# Mutating a minibinder against an N-acetyltransferase

The surface covered by this binder, on an N-acetyltransferase from Enterobacteriaceae, consisted of an exposed strand edge, a neighboring helix and the loops around them. The binder was a 72-residue miniprotein with one strand and three helices.

Target: MVDKHEEITLPIVLSCNYQSDITYPGQKQFDCGNPVIDKFVRASLKKSVRNSDCAAKALIDRQSGELIGICTFTAYSLEKQRVSGVLQGSQPSEIGVVRLVMLGVARKYQKRGFGQDLLCDFFEHVKRIHQALPIKGVYL

Starting binder: FEILLDIEVILRLLENNKGKDTLYDLAEEMVKNLKKKAKKDKDKEDDEDKEKILEQLESQAKAFKEFIDNIQ

Here is the predicted structure of the unmutated complex.
Amino acid sequence: MVDKHEEITLPIVLSCNYQSDITYPGQKQFDCGNPVIDKFVRASLKKSVRNSDCAAKALIDRQSGELIGICTFTAYSLEKQRVSGVLQGSQPSEIGVVRLVMLGVARKYQKRGFGQDLLCDFFEHVKRIHQALPIKGVYL
Amino acid sequence: FEILLDIEVILRLLENNKGKDTLYDLAEEMVKNLKKKAKKDKDKEDDEDKEKILEQLESQAKAFKEFIDNIQ
Repeated sequence: MVDKHEEITLPIVLSCNYQSDITYPGQKQFDCGNPVIDKFVRASLKKSVRNSDCAAKALIDRQSGELIGICTFTAYSLEKQRVSGVLQGSQPSEIGVVRLVMLGVARKYQKRGFGQDLLCDFFEHVKRIHQALPIKGVYL
Repeated sequence: FEILLDIEVILRLLENNKGKDTLYDLAEEMVKNLKKKAKKDKDKEDDEDKEKILEQLESQAKAFKEFIDNIQ
């Protein structure tokens, strides 16, 4: 039987799709300093993802398993009048986008660039979404 | 505030950039790419409409940079 690998010298962060059937250490005490985000992550996020009301990306402290940060996003539709001047050319009356709804990093992990790391990971995920089902962009 | 990022700008910058510099480059490229498209269609729009569009683009770029700075 092999014991766990030693990665003590690396502060490793794992990016993953949040899954509603997994228990994430620290989620029920999540505190990023925004009470709207904190309440949603603690009390509603698991159910929302399970019901397909949103999707989420998580940053996890690989050593402890603790939830570092979360962002949530949905399919969203914009009227073409709202995108004129930003998207050029002929557009359908309804514009399909991904909306970034919430992004929060737990206080004890803040000021280390993890929020920006999470946003970068979100854009890489948007690339994969676009490959599967083309969209016009990201709304936030 | 409302920010709309064009998918083609996102895709191009993900190919070419690394990490957090990609985020700030997105804001700059939003403005640059739309100015380029507006130049090609110059005969169909008057100067007042172009100025208003440029103001909206600059406002979006500023808002996005502030968002990047404020996420902790």

All structures and outcomes here were computed rather than measured, and real binding may differ. Each mutant was made from the best design so far, called the current lead, and compared with it. Mutations always refer to the binder.

## 1. L34I

The L34I mutant was predicted to outperform the starting design in binding the target. In binder helix 2, L34 had only grazed target G85, and I34 made no lasting target contact. Binder Q72 gained packing against target Q116, but the contacts offered no clear explanation. This mutant became the current lead.

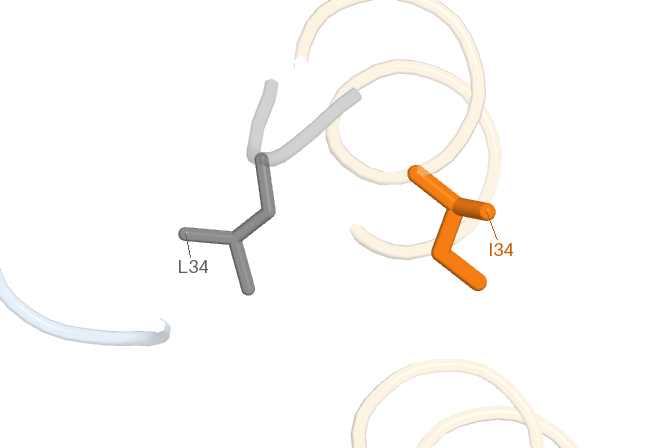
L34I, with the old binder laid onto the new pose, the old side chain gray and the new one orange; target residues, blue in the close-ups, are too distant to appear here. Each close-up shows one of several predicted models, with close polar atoms joined by dashes; some don't hold up in repeat predictions, and the text doesn't count them.

## 2. L26I

The L26I mutant's predicted affinity increased. Both side chains packed from helix 2 against target F123, while binder L14 lost contact with target K127. Isoleucine branches closer to the backbone and may have fitted better beside the aromatic ring. The mutation was kept, making L26I/L34I the current lead.

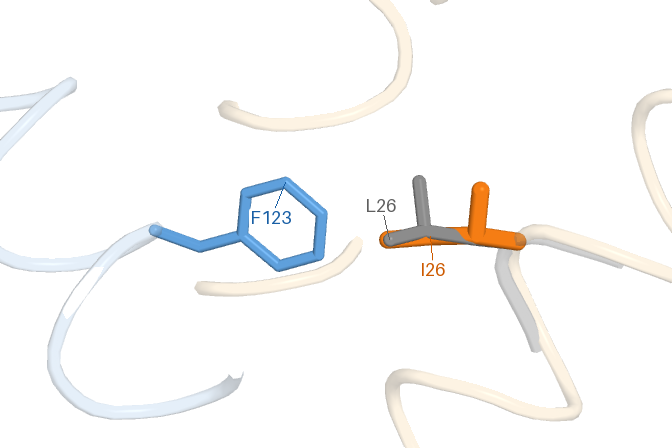
L26I beside target F123.

## 3. K20R

By prediction, K20R left the binder holding the target about as tightly. In helix 2, K20 had formed a salt bridge with target D117. Arginine kept it and added a hydrogen bond to the backbone of target R112, while binder Q72 lost its own bond to that residue. Either positive side chain seemed to serve, and the lead was unchanged.

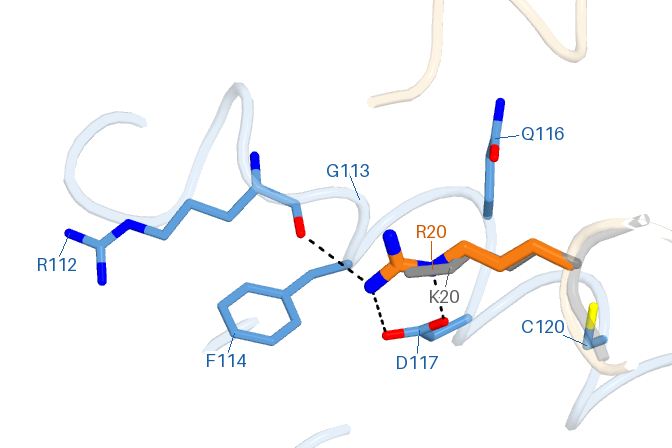
K20R with target R112, G113, Q116 and D117.

## 4. F67A

F67A appeared to leave the modelled affinity far lower. From helix 3, F67 had reached a hydrophobic cluster of target L100, L103, L119 and L140. Alanine held none of these contacts, probably leaving a cavity where the ring had been. The lead kept F67.

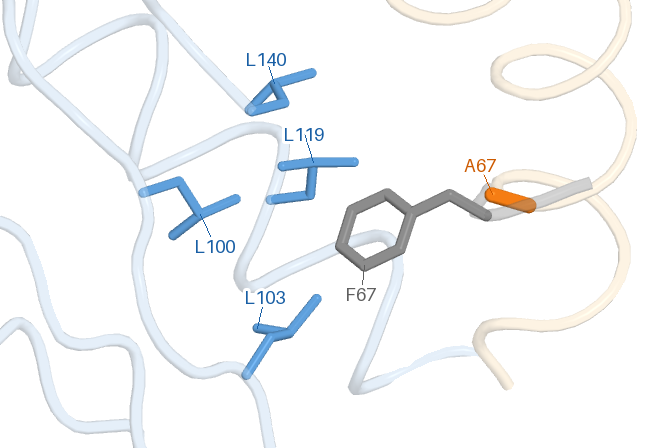
F67A among target L100, L103, L119 and L140.

## 5. Q72L

Predicted binding under Q72L was severely impaired. The binder's last residue had made backbone hydrogen bonds with target K111, R112 and G113. Leucine instead rested against target Q110 and K111, and binder I71 lost its backbone bond to target G115. The nonpolar side chain may have drawn the tail out of position, so that a side-chain change cost backbone bonds. Q72 stayed.

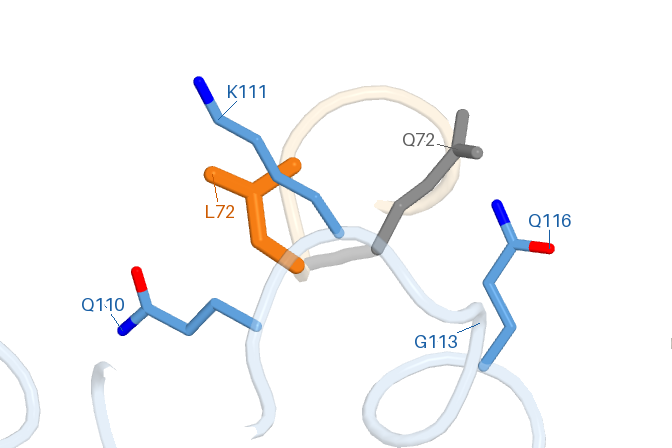
Q72L with target Q110, K111, G113 and Q116.

## 6. D6T

If D6T were made, binding would be expected to suffer greatly. On the binder's strand, D6 had packed against target L87, whereas threonine only brushed that area. Binder L4 also lost target L78, and binder K20 lost its salt bridge, suggesting a disturbance that spread across the interface. The mutation was dropped.

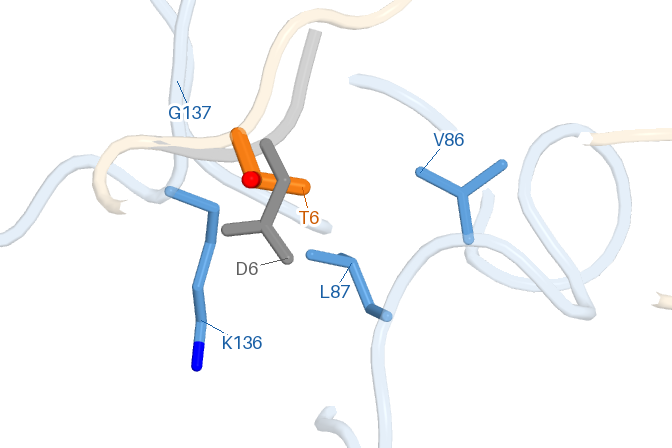
D6T near target V86, L87, K136 and G137.

## 7. F64W

The F64W mutant underperformed the current lead in predicted binding. In helix 3, tryptophan kept phenylalanine's contacts with target F123 and L140 and added target L119. However, binder F67 lost target L103, and binder Q72 lost its bond to target R112. The larger ring may have crowded its neighbors, and it was not kept.

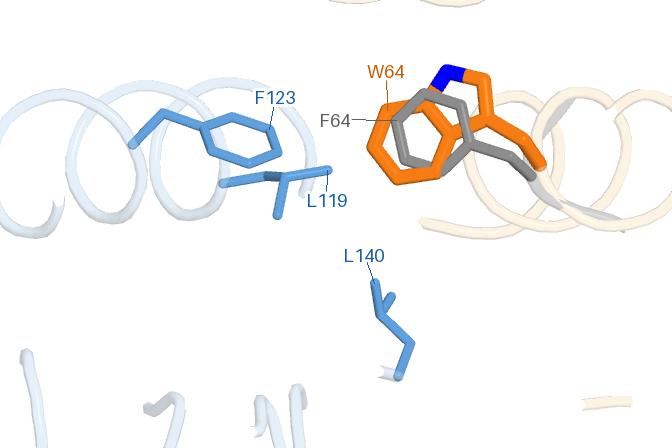
F64W with target L119, F123 and L140.

## 8. D6Y

The D6Y mutant's computed affinity decreased sharply. Tyrosine still lay against target L87, but binder L4 lost target L78 and V86, and binder L5 lost target L140. Keeping the local contact was apparently not enough when the adjoining strand packed less well. The lead retained D6.

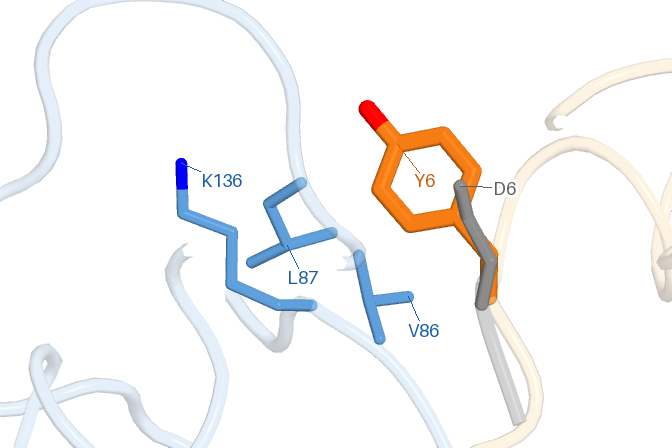
D6Y near target V86, L87 and K136.

## 9. L14H

L14H was predicted to leave the binder attached far less tightly. In helix 1, L14 had packed against target F123 and E124, while the more polar histidine found no stable partner. Binder K20 lost its salt bridge, and binder Y24 its hydrogen bond to target Q116. Leucine may thus have helped seat the next helix too, and it stayed.

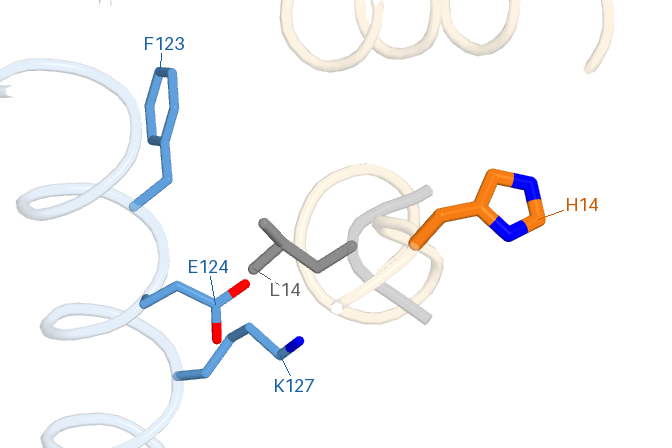
L14H with target F123, E124 and K127.

## 10. D6P

It seemed that D6P left the predicted affinity much lower. Proline kept the contact with target L87 and added target V86, but binder Y24 lost its bond to target Q116. Proline restricts the backbone and lacks an amide hydrogen, either of which could have strained the junction between the strand and helix 1. It was discarded.

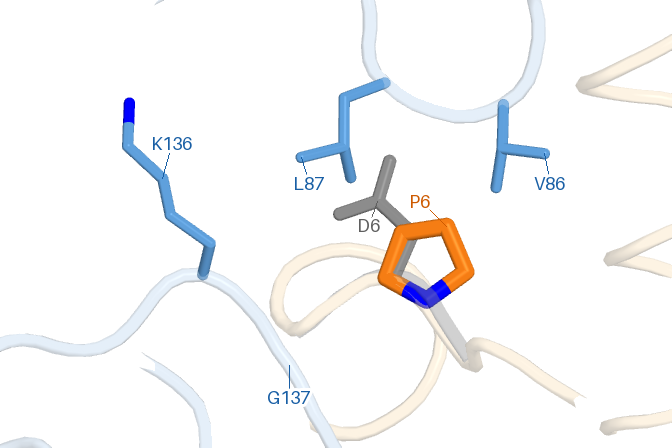
D6P with target V86, L87, K136 and G137.

## 11. E2W

Modelled binding under E2W was essentially preserved. Near the binder's N terminus, E2 had formed a salt bridge with target R82 and a hydrogen bond to target Y139. Tryptophan gave up both and lay against target V83, V86 and Y139. Nonpolar packing plausibly offset the lost polar bonds, and the lead stayed as it was.

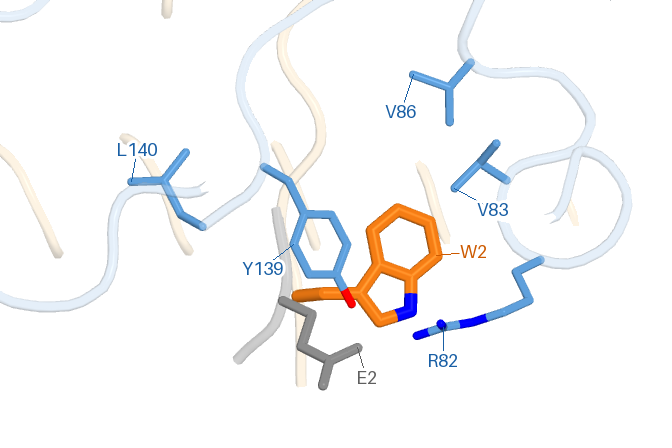
E2W with target R82, V83, V86 and Y139.

## 12. I3W

With I3W, binding would be expected to be badly compromised. Like isoleucine, tryptophan packed against target L140 and shared a backbone hydrogen bond with it. Elsewhere, binder F67 lost target L100, and binder K37 and L57 lost target G85. Extra bulk on the strand may have shifted the helices, although the local contacts did not explain the drop. I3 was retained.

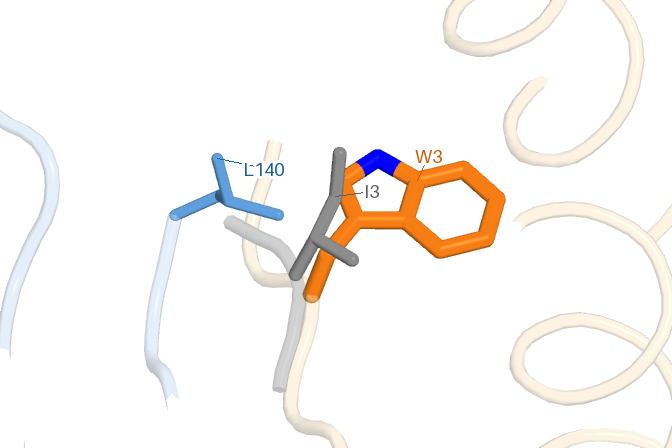
I3W beside target L140.

## 13. K20L

The K20L mutant's predicted binding fell far short of the current lead's. Leucine still touched target Q116 but could not form the salt bridge with target D117, and binder Y24 and I71 lost hydrogen bonds to the target. Since arginine had been tolerated, positive charge was probably what mattered here. The lead kept K20.

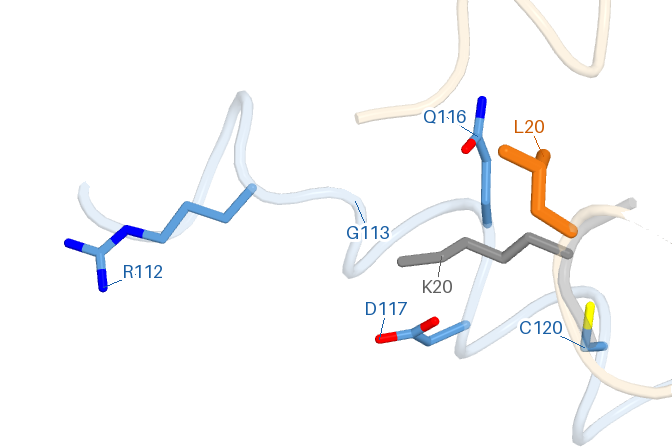
K20L with target Q116, D117 and C120.

## 14. L5R

The L5R mutant's modelled affinity decreased steeply. Arginine maintained the strand's backbone hydrogen bond with target V138 but lost leucine's packing against target F123 and L140. Binder K20 also lost its salt bridge. A charged group seemed ill suited to this hydrophobic patch, and the mutation was rejected.

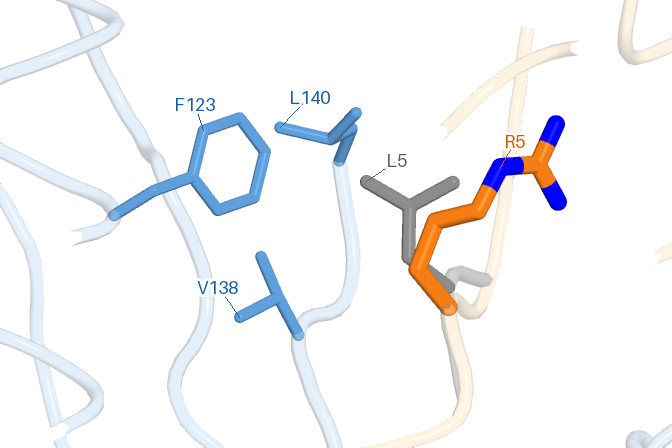
L5R with target F123, V138 and L140.

## 15. L57A

L57A left the binder gripping less tightly, according to the prediction. In helix 3, L57 had rested on target G85, whereas alanine made no persistent contact, and binder Y24 lost its bond to target Q116. A longer side chain was presumably needed to reach the target loop. L57 stayed.

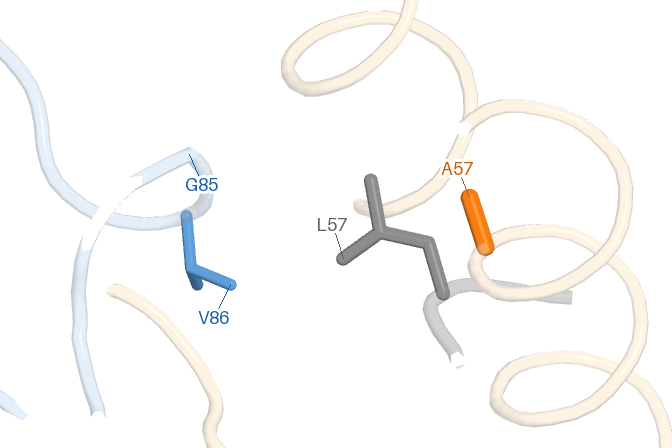
L57A near target G85 and V86.

## 16. L4E

L4E appeared to leave the computed affinity lower. From the strand, L4 had packed against target L78, V83 and V86. Glutamate touched target V83 and Y139 and hydrogen-bonded to target S84. The new bonds probably did not repay the lost packing and the cost of partly burying a charge. The lead kept L4.

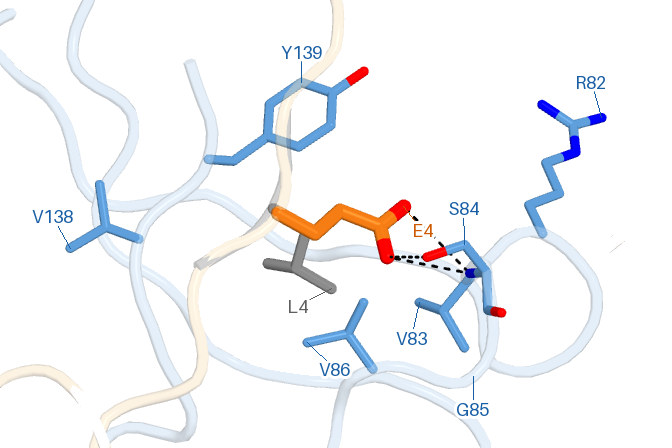
L4E with target V83, S84, V86 and Y139.

## 17. F64L

Predicted binding under F64L was greatly impaired. Leucine lost the ring's contact with target F123 and only skimmed target L140, while binder F67 lost target L103 and L140. With tryptophan also disfavored, the site seemed matched to the size and shape of phenylalanine, which was retained.

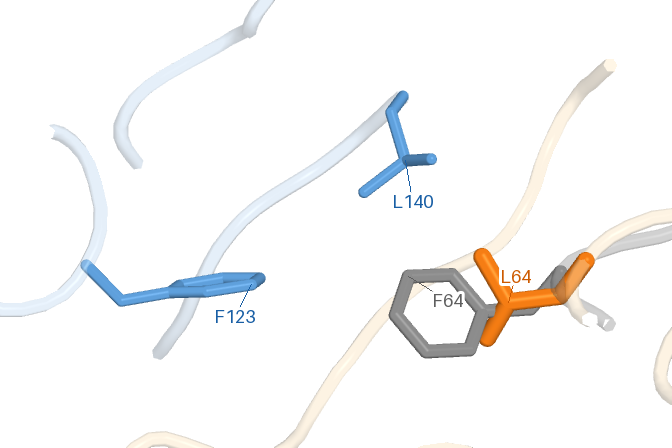
F64L beside target F123 and L140.

## 18. I53R

If I53R were made, binding would be expected to weaken markedly. In helix 3, I53 had scarcely reached target G85. Arginine packed against it, while binder F67 lost target L103. These small changes did not explain the result, though arginine may have disturbed the binder's own packing. It was not carried forward.

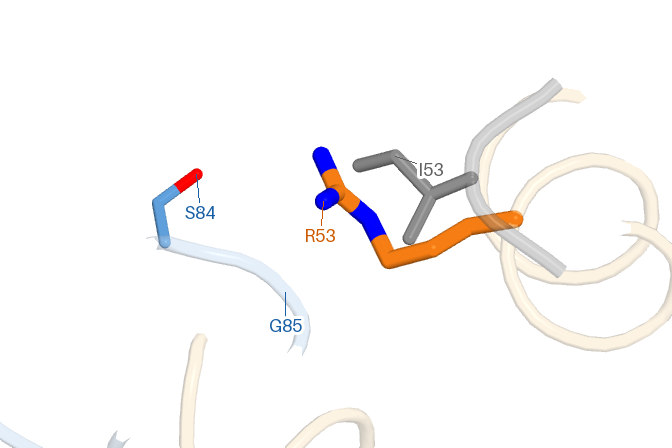
I53R near target S84 and G85.

## 19. L14A

The L14A mutant trailed the current lead in predicted binding by a wide margin. Alanine lost target F123 and made only glancing contact with target E124. As with histidine, binder K20 and Y24 lost their polar bonds to the target, which supported an anchoring role for leucine. The lead was unchanged.

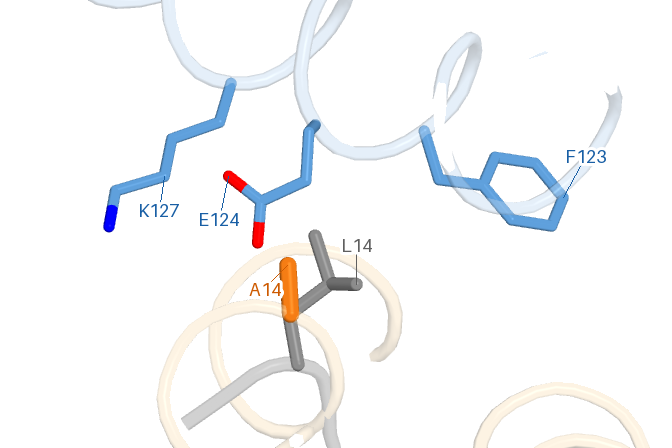
L14A with target F123, E124 and K127.

## The final design and what the target wants

The best design was L26I/L34I, predicted to bind far better than the starting binder.

Final binder: FEILLDIEVILRLLENNKGKDTLYDIAEEMVKNIKKKAKKDKDKEDDEDKEKILEQLESQAKAFKEFIDNIQ

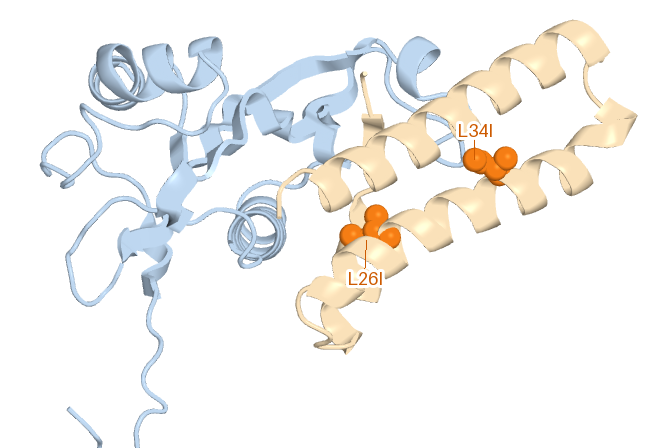
The final complex, with the target pale blue, the binder pale orange and the L26I/L34I side chains as orange spheres.

The predictions favored a binder that paired with the target's strand edge and covered the hydrophobic face beside it. Binder I3, L5 and I7 made backbone hydrogen bonds with target L140, V138 and K136, respectively. Among the binder residues tried, leucine was preferred at positions 5 and 14, against target F123, and at 4 and 57, around target V83 to V86. Phenylalanine was preferred at 64 and 67, against target L140. Both gains came from exchanging leucine for isoleucine in helix 2, without a new contact at either position.

Around this core, the predictions favored a positive charge at binder position 20 facing target D117, aspartate at 6 and glutamine at 72, while position 2 accepted glutamate or tryptophan. They argued against shrinking the hydrophobic anchors, placing histidine at 14, introducing charge at 4, 5 or 53, putting tryptophan at 3 or 64, and replacing the polar residues at 20 or 72 with leucine.